# Shaping a minibinder for a Mov34/MPN/PAD-1 family protein

A binder for this Mov34/MPN/PAD-1 family protein from Sphingomonadaceae faces a mixed chemical problem. The site combines a helix bearing nonpolar side chains, exposed backbone groups that can form hydrogen bonds, and a border of acidic and basic residues. Covering it displaces water, so the binder has to match the nonpolar shapes while leaving the polar groups with suitable partners.

Target sequence: MAVILSSCIKAELLDWASKAGTEEVCGLLLGQGNEVEQAVLTQNVAESRTRHFEIDPKALLAANKASRSGGPQIVGYFHSHPDPVEPVPSDMDIASAANDGRYWLIIGCGEVKAWLPRPDGDGKIEAFEPVAIIEG

Starting binder, 75 residues: MRIDEIIELLEKRYRSRNPNGEIVLDEEDIKVFADKLEKYGEENTYVAYLGNYKLILYYDPDEKLFYVLMRYFIQ

Co-folded model of the target and the binder:
């Protein structure tokens, strides 16, 4: 299982995370299938931005409308864990995830790691599976 | 039935109705299951709370359906 992410987009994610200080950055990954064509930085509207992320609802709505109009699809989400937190999913990330086939990219400690929610036989998300990143 | 189980049941039910894979809730689903519903912003965007889940919704008034844009577990 792999997600395709150009070195340019990976550098953007790392740069945004490094410049946010103690706060989490977050946003949307747009493209098709398993290919990320664009990362869109969004405002983090969580009450506690040092520990949580919530993507700006205006950005979510805009991306959904564009997708319905023949634009790029939402293939995933990203957020960062400020130093020294590793780029692995938290229990809250896992609990939030839907069975929608979308990738979660997490930035932390100078790395980007990709994850995919894995449903059980009833559709409940029980884990995030690690996904290889192919730089293309 | 636990709240997370209710959400999973609704998602499974609405995925079977919506071939585009979007999760939708009708007005009765919100009425029956949401603890509260709050208007957010200007474009028929709402926040619904179902136990420990926060759902970001877009309401289409012609269809009378709420589309789930994103969800968060908030505890």
């Amino acid at each position: 299982m792999a997600v395709i992410l150009s070195s340019c987009i990976k550098a953007e994610l790392l740069d945004w995370a490094s410049k946010a200080g103690t706060e989490e950055v977050c946003g949307l990954l747009l493209g098709q299938g398993n290919e990320v064509e664009q990362a869109v930085l969004t405002q983090n509207v969580a009450e506690s931005r040092t520990r949580h992320f919530e993507i700006d609802p205006k950005a979510l709505l805009a991306a959904n409308k564009a997708s319905r109009s023949g634009g790029p699809q939402i293939v995933g989400y990203f957020h960062s864990h400020p130093d020294p937190v590793e780029p692995v999913p938290s229990d809250m990330d896992i609990a939030s995830a839907a069975n929608d086939g979308r990738y979660w990219l997490i930035i932390g400690c100078g790395e980007v790691k990709a994850w995919l929610p894995r449903p059980d036989g009833d559709g409940k998300i029980e884990a995030f599976e690690p996904v290889a990143i192919i730089e293309g | 039935m636990r709240i997370d189980e209710i959400i999973e049941l609704l998602e499974k039910r609405y995925r079977s109705r919506n071939p585009n894979g979007e999760i939708v809730l009708d007005e009765e689903d919100i009425k029956v299951f949401a603890d509260k519903l709050e208007k957010y912003g200007e474009e028929n965007t709402y926040v619904a709370y179902l136990g420990n889940y926060k759902l970001i919704l877009y309401y289409d008034p012609d269809e009378k359906l709420f589309y789930v844009l994103m969800r968060y577990f908030i505890q």

All structures and binding effects described here are computed predictions, not experimental measurements.

In the starting model, the binder's third and fourth strands lie across the target helix that carries Pro57, Leu60 and Leu61. The fourth strand also meets the target's Ala95 to Ala98 segment, while the binder's first helix approaches a target loop containing Asp122 and Lys124. Each mutant is made from the running best and compared with it.

## 1. K54P

The K54P mutant scores far below the starting design, which remains the running best. Binder Lys54, in the third strand, rests against target Glu54 and forms a salt bridge with it. With proline there, the binder cannot be placed reliably on the target. Proline removes the positive charge and also lacks the backbone NH that strands use to pair, so either the lost bridge or a distorted strand could be responsible.

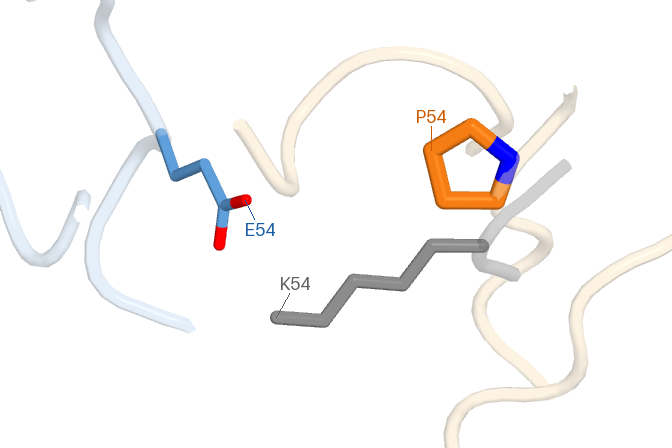
K54P beside target Glu54, with the mutant laid onto the earlier design's pose, the old side chain in gray, the new one in orange and the target in blue. These views use one predicted model apiece and draw its polar contacts as dashes; some don't hold up in repeat predictions, and the text doesn't count them.

## 2. R71Y

R71Y is predicted to weaken binding greatly and is not kept. Binder Arg71, in the fourth strand, hydrogen-bonds to the backbone of target Ser96 and Ala97 and lies against target Ala98. The tyrosine mutant yields no trustworthy bound arrangement. A likely reason is that arginine offers several hydrogen-bond donors on a flexible arm, well suited to backbone carbonyls, which a rigid ring with one hydroxyl cannot imitate.

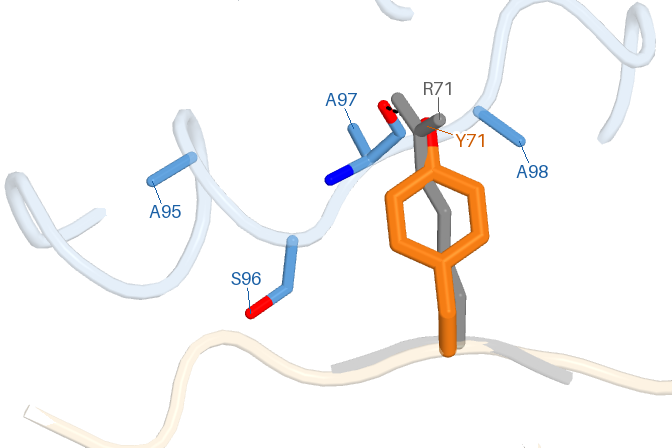
R71Y with target Ala95, Ser96, Ala97 and Ala98.

## 3. E8R

The E8R mutant is predicted to bind much more tightly and becomes the running best. In the binder's first helix, Glu8 touches target Lys124. Arg8 keeps that contact and also reaches target Asp122, which binder Lys12 no longer touches.

The swap puts a positive charge close to target Lys124, normally a disadvantage, so the contacts do not fully explain the gain. One possibility is that removing a carboxylate from the neighborhood of the acidic target Asp122 outweighs that cost.

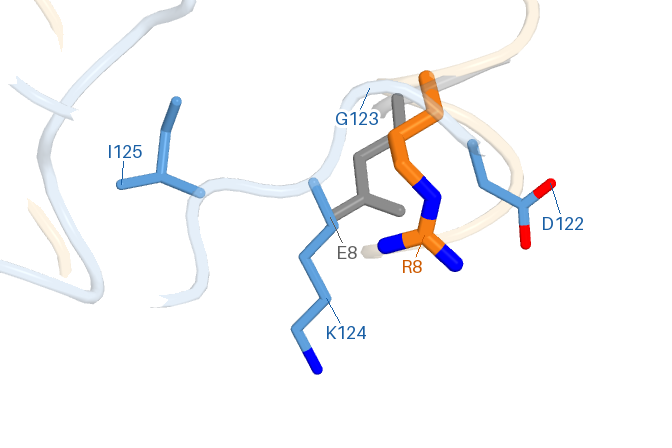
E8R with target Asp122, Gly123, Lys124 and Ile125.

## 4. L69I

With L69I, predicted binding is far worse, and leucine stays. Binder Leu69, in the fourth strand, nestles against Leu60, Leu61 and Asn64 of the target helix. Isoleucine keeps the others but misses target Leu61. The disturbance spreads: binder Ile56 loses target Pro57 and Leu60, and binder Met70 loses target Trp104.

Leucine and isoleucine have the same atoms, but isoleucine branches closer to the backbone. Hydrophobicity alone therefore seems insufficient here, and leucine's shape probably helps its neighbors settle onto the target.

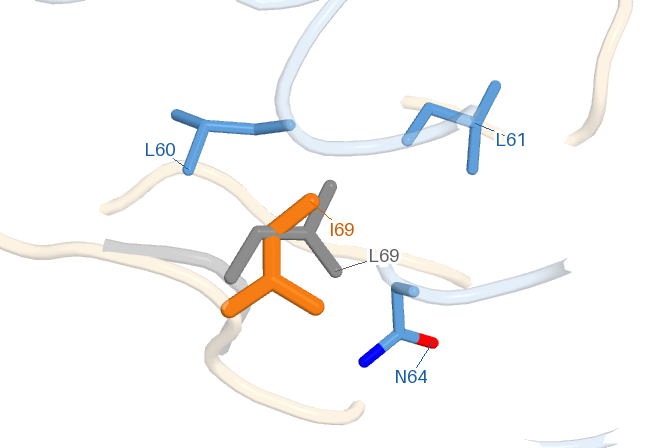
L69I with target Leu60, Leu61 and Asn64.

## 5. F73V

F73V is predicted to weaken binding and is set aside. Binder Phe73, near the end of the fourth strand, contacts target Ala95 and Ser96 and makes a backbone hydrogen bond to the latter. Valine preserves these interactions, and both it and binder Gln75 gain contact with target Met92. The contacts do not explain the decline, though a small branched side chain may cover this surface less well than a broad ring.

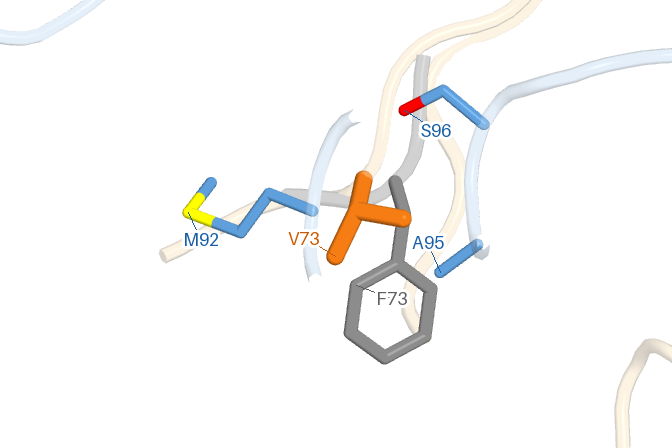
F73V with target Met92, Ala95 and Ser96.

## 6. T45I

The T45I mutant scores above the running best, so the swap is carried forward with E8R. Binder Thr45, in the second strand, only grazes target Pro57 and Leu61. Isoleucine sits against both and against target Lys58. Exchanging a hydroxyl for more hydrocarbon plausibly suits this largely nonpolar face of the helix.

Elsewhere, binder Arg15 gains a hydrogen bond to the backbone of target Asn99, binder Glu22 gains one to target Asn64, and binder Tyr40 reaches target Lys58. Binder Glu43 gives up its contact with target Leu61 and its salt bridge with target Lys65.

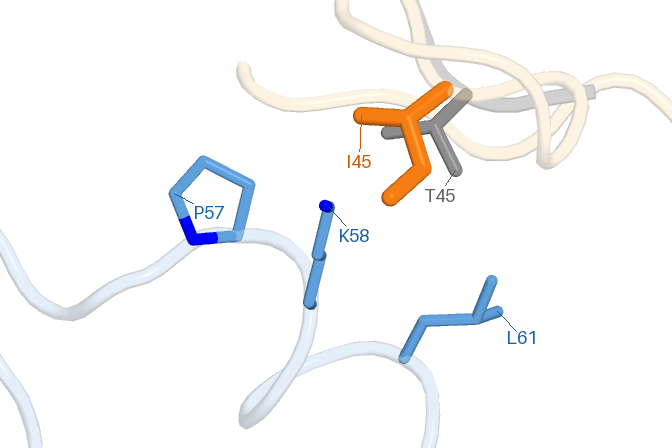
T45I with target Pro57, Lys58 and Leu61.

## 7. L50I

L50I leaves predicted binding about the same and is not adopted. At this position in the binder's second strand, neither side chain touches the target consistently, which may explain why the change in branching is tolerated. Binder Tyr53 gains a hydrogen bond to the backbone of target Ala95, while the new hydrogen bonds from binder Arg15 and Glu22 disappear and binder Phe73 no longer rests against target Ser96.

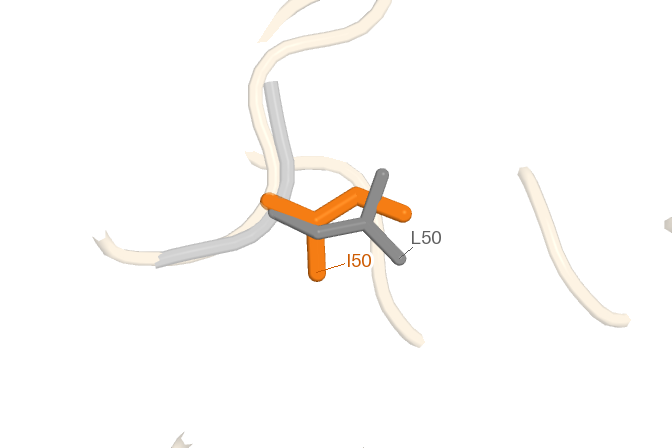
L50I, with no target residue near enough to be drawn.

## 8. N20Y

The N20Y mutant scores about level with the running best, so asparagine remains. Position 20 lies in a binder loop and has no lasting contact with the target in either form. Other binder residues gain interactions: Asp4 a salt bridge with target Lys124, Tyr53 a hydrogen bond to the backbone of target Ala95, and Tyr72 a contact with target Phe53. Added contacts in a model do not necessarily mean a better design.

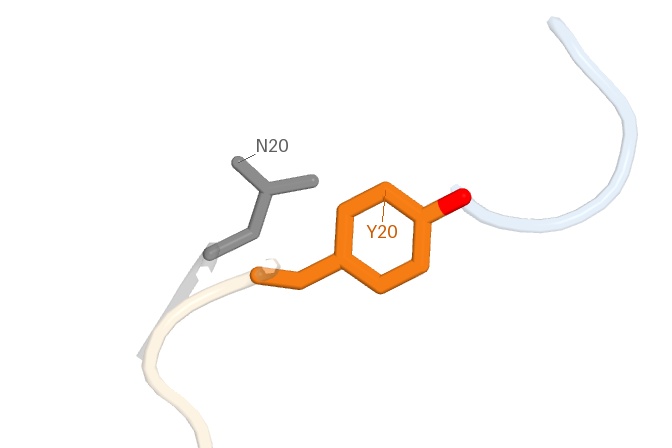
N20Y, with no target residue close enough to show.

## 9. L69N

L69N is predicted to weaken binding sharply and is discarded. Where binder Leu69 fits against target Leu60, Leu61 and Asn64, asparagine keeps the Leu60 contact, loses Leu61 and hydrogen-bonds to Asn64. Binder Met70 again parts from target Trp104.

The hydrogen bond apparently cannot repay the lost nonpolar fit. Isoleucine and asparagine differ greatly in polarity yet share these losses, which suggests that leucine's particular shape matters.

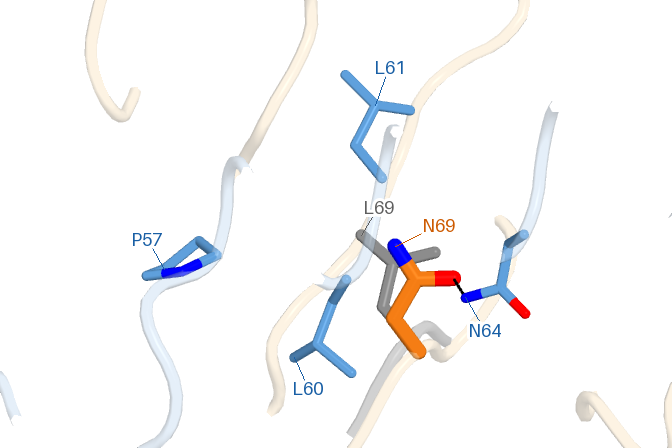
L69N with target Pro57, Leu60, Leu61 and Asn64.

## 10. R2L

Predicted binding is essentially unchanged by R2L, and the running best stands. Neither arginine nor leucine at the start of the binder's first helix engages the target steadily, so the interface probably has little use for this charge. Nearby, binder Asp4 gains a salt bridge with target Lys124, again without evident benefit.

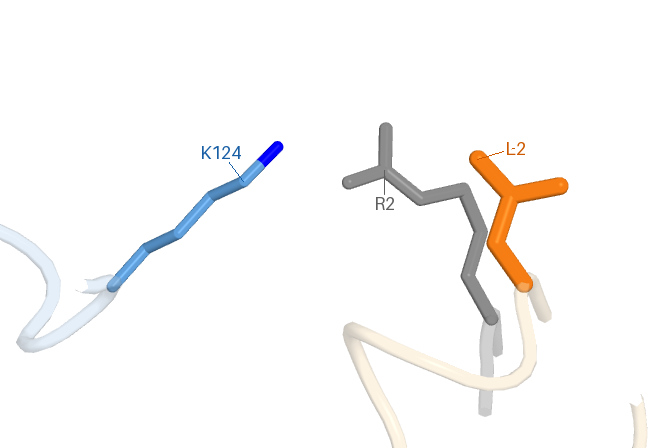
R2L with target Lys124.

## 11. E22Q

The E22Q mutant is predicted to bind about as well as the running best and is not kept. Glu22, in a binder loop, hydrogen-bonds to target Asn64 and forms a salt bridge with target Arg68. Glutamine, similar in size but neutral, retains only the hydrogen bond. The bridge thus seems to add little, as is common for ion pairs when water competes for both charges.

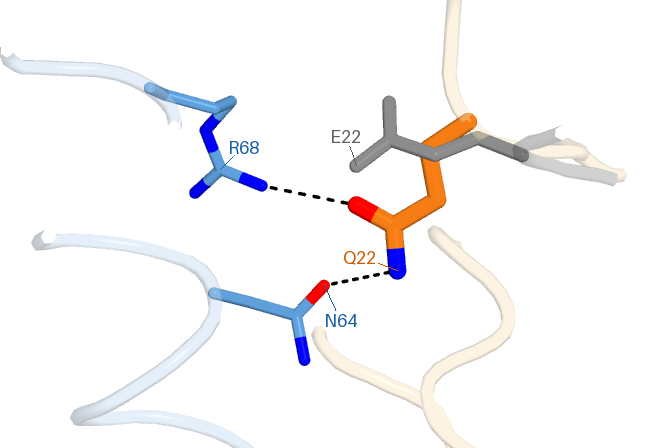
E22Q with target Asn64 and Arg68.

## 12. R8L

R8L makes no appreciable difference to predicted binding, so Arg8 stays. In the running best, binder Arg8 lies against target Gly123 and Lys124, and leucine does the same. Binder Asp4 gains its salt bridge with target Lys124, and binder Glu22 loses its hydrogen bond to target Asn64.

Because an uncharged side chain serves equally well, the earlier gain from E8R probably owes more to removing glutamate than to adding a positive charge.

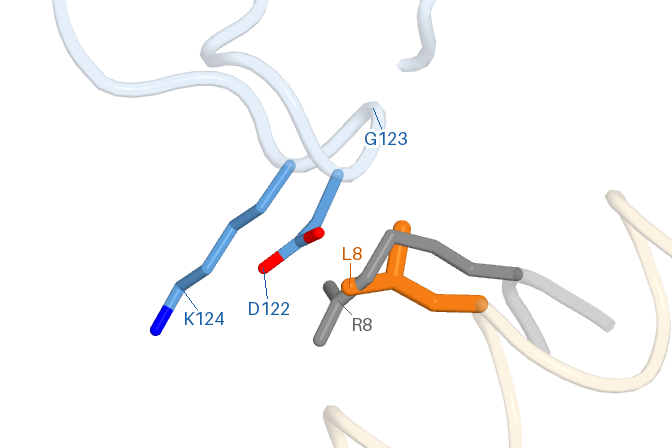
R8L with target Asp122, Gly123 and Lys124.

## 13. D4H/I45R/F73L/Q75R

The D4H/I45R/F73L/Q75R mutant is predicted to bind far more weakly, and none of its swaps is retained. Binder Arg45 keeps target Leu61 but loses the contacts that isoleucine makes with target Pro57 and Lys58. Binder Leu73 keeps target Ala95 and the backbone hydrogen bond to target Ser96, but no longer lies against that serine or target Met92. Binder His4 loses aspartate's faint contact with target Lys124, and binder residue 75 only brushes target Met92 in either form.

Binder Arg8, Arg15 and Tyr58 also lose interactions, although binder Tyr53 gains one. Poorer nonpolar coverage at positions 45 and 73 is a reasonable explanation, but the effects cannot be separated.

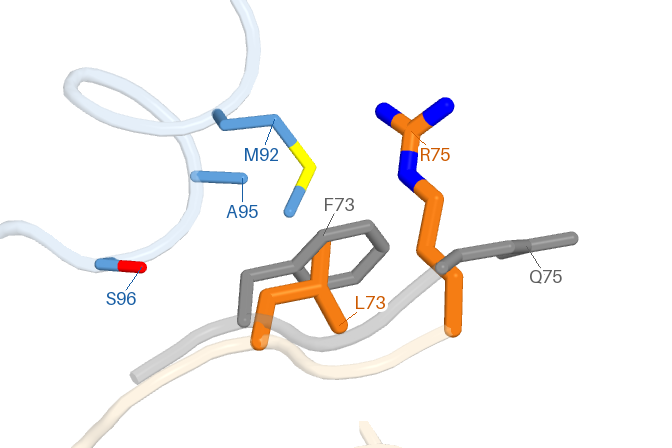
F73L and Q75R with target Met92, Ala95 and Ser96.

## 14. L10S/E22M/Y58E/F73Y

Together, L10S/E22M/Y58E/F73Y are predicted to strengthen binding, and all four enter the running best. In the binder's third strand, Tyr58 touches target Leu61 and Lys65, whereas Glu58 keeps Leu61 and forms a salt bridge with target Arg68. Binder Met22 gives up glutamate's bridge to that arginine and only skims target Asn64, so the arginine in effect changes partners.

Binder Tyr73 retains target Ala95 and the backbone hydrogen bond to target Ser96, without phenylalanine's other contacts. Binder position 10 has no regular target partner before or after. Elsewhere, binder Glu43 regains target Leu61 and binder Tyr53 bonds to the backbone of target Ala95, while binder Arg8, Arg15 and Tyr67 lose interactions. The relocated salt bridge may help, but no single swap can be credited.

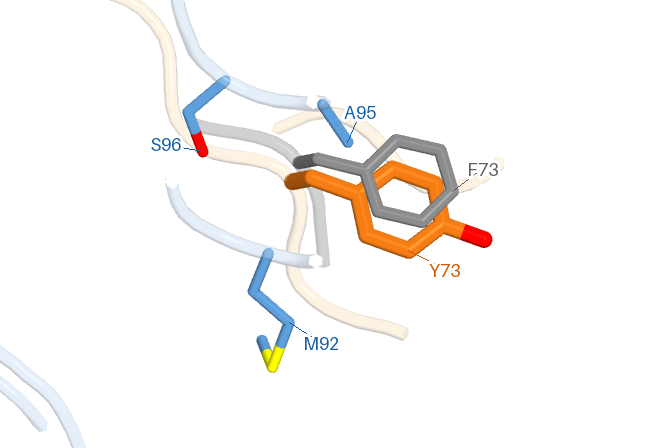
F73Y with target Met92, Ala95 and Ser96.

## 15. I56V

The I56V mutant scores about the same as the running best, and isoleucine is retained. Binder Ile56, in the third strand, contacts target Pro57 and Leu60, and valine reaches both. The two side chains are nonpolar and branch at the same point, so isoleucine's extra carbon appears dispensable.

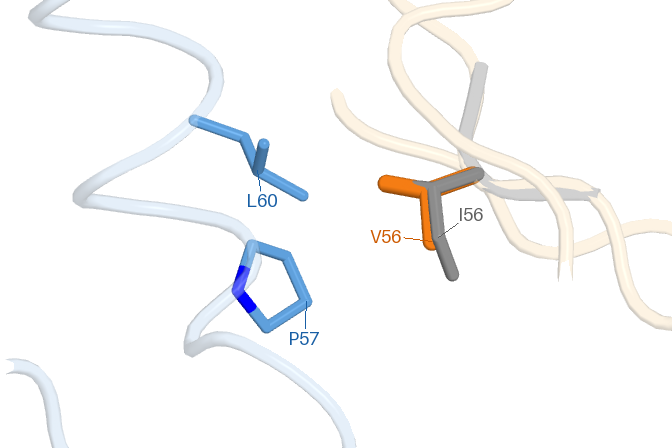
I56V with target Pro57 and Leu60.

## 16. K54R/I56L/L69A/Y73W

The K54R/I56L/L69A/Y73W mutant is predicted to bind far worse, leaving the running best unchanged. Binder Arg54 preserves the salt bridge with target Glu54, and binder Trp73 keeps tyrosine's interactions while adding target Met92. The losses fall along the target helix. Binder Leu56 misses target Leu60, binder Ala69 no longer reaches target Leu61 or Asn64, and binder Glu43 loses target Leu61.

Shortening Leu69 is a plausible cause, given the other swaps at that position, but this mutant does not isolate it.

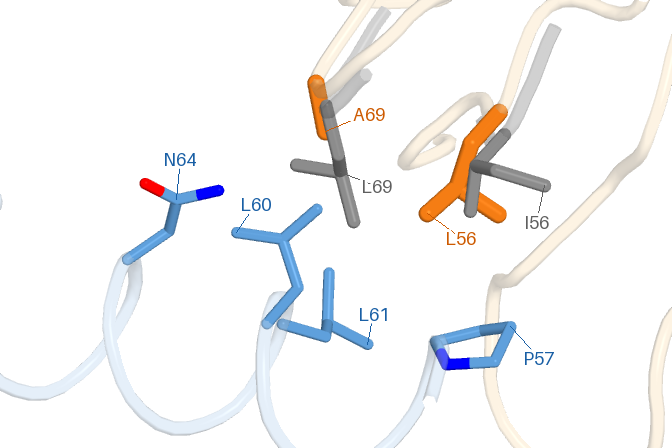
L69A and I56L with target Pro57, Leu60, Leu61 and Asn64.

## The resulting design

The best design overall is mutant 14, which carries E8R/L10S/E22M/T45I/Y58E/F73Y. It is predicted to bind far better than the starting design, and its interface is modelled with confidence.

Final sequence: MRIDEIIRLSEKRYRSRNPNGMIVLDEEDIKVFADKLEKYGEENIYVAYLGNYKLILEYDPDEKLFYVLMRYYIQ

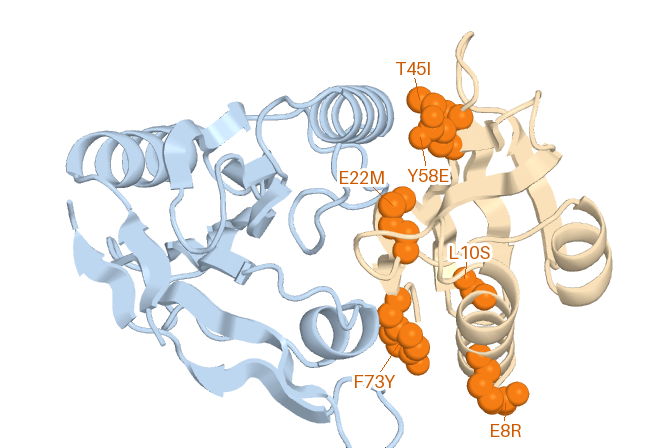
The whole final complex, with the target in pale blue, the binder in pale orange and the side chains that differ from the start as orange spheres.

## What this target wants from a binder

The predictions favor a closely fitted nonpolar surface over target Pro57, Leu60 and Leu61. On the binder, this means leucine at position 69, isoleucine at 45, and isoleucine or valine at 56. Binder Met70, which is never varied, extends the surface to target Tyr77 and Trp104.

Around that center, the favored designs keep binder Arg71 to bond with the backbone of target Ser96 and Ala97, and binder Lys54 opposite target Glu54. They carry phenylalanine or tyrosine at binder position 73, beside target Ala95. Binder Glu58 pairs with target Arg68, though its support comes only from a combined mutant. At binder position 8, arginine and leucine do equally well.

The predictions argue against glutamate at binder position 8, proline at 54, tyrosine at 71, valine at 73, and even a conservative replacement of Leu69 by isoleucine. The swaps at binder positions 2, 20 and 50, which lack steady target contact, change little, so the better prospects lie in the shape and chemistry of side chains that meet the target directly.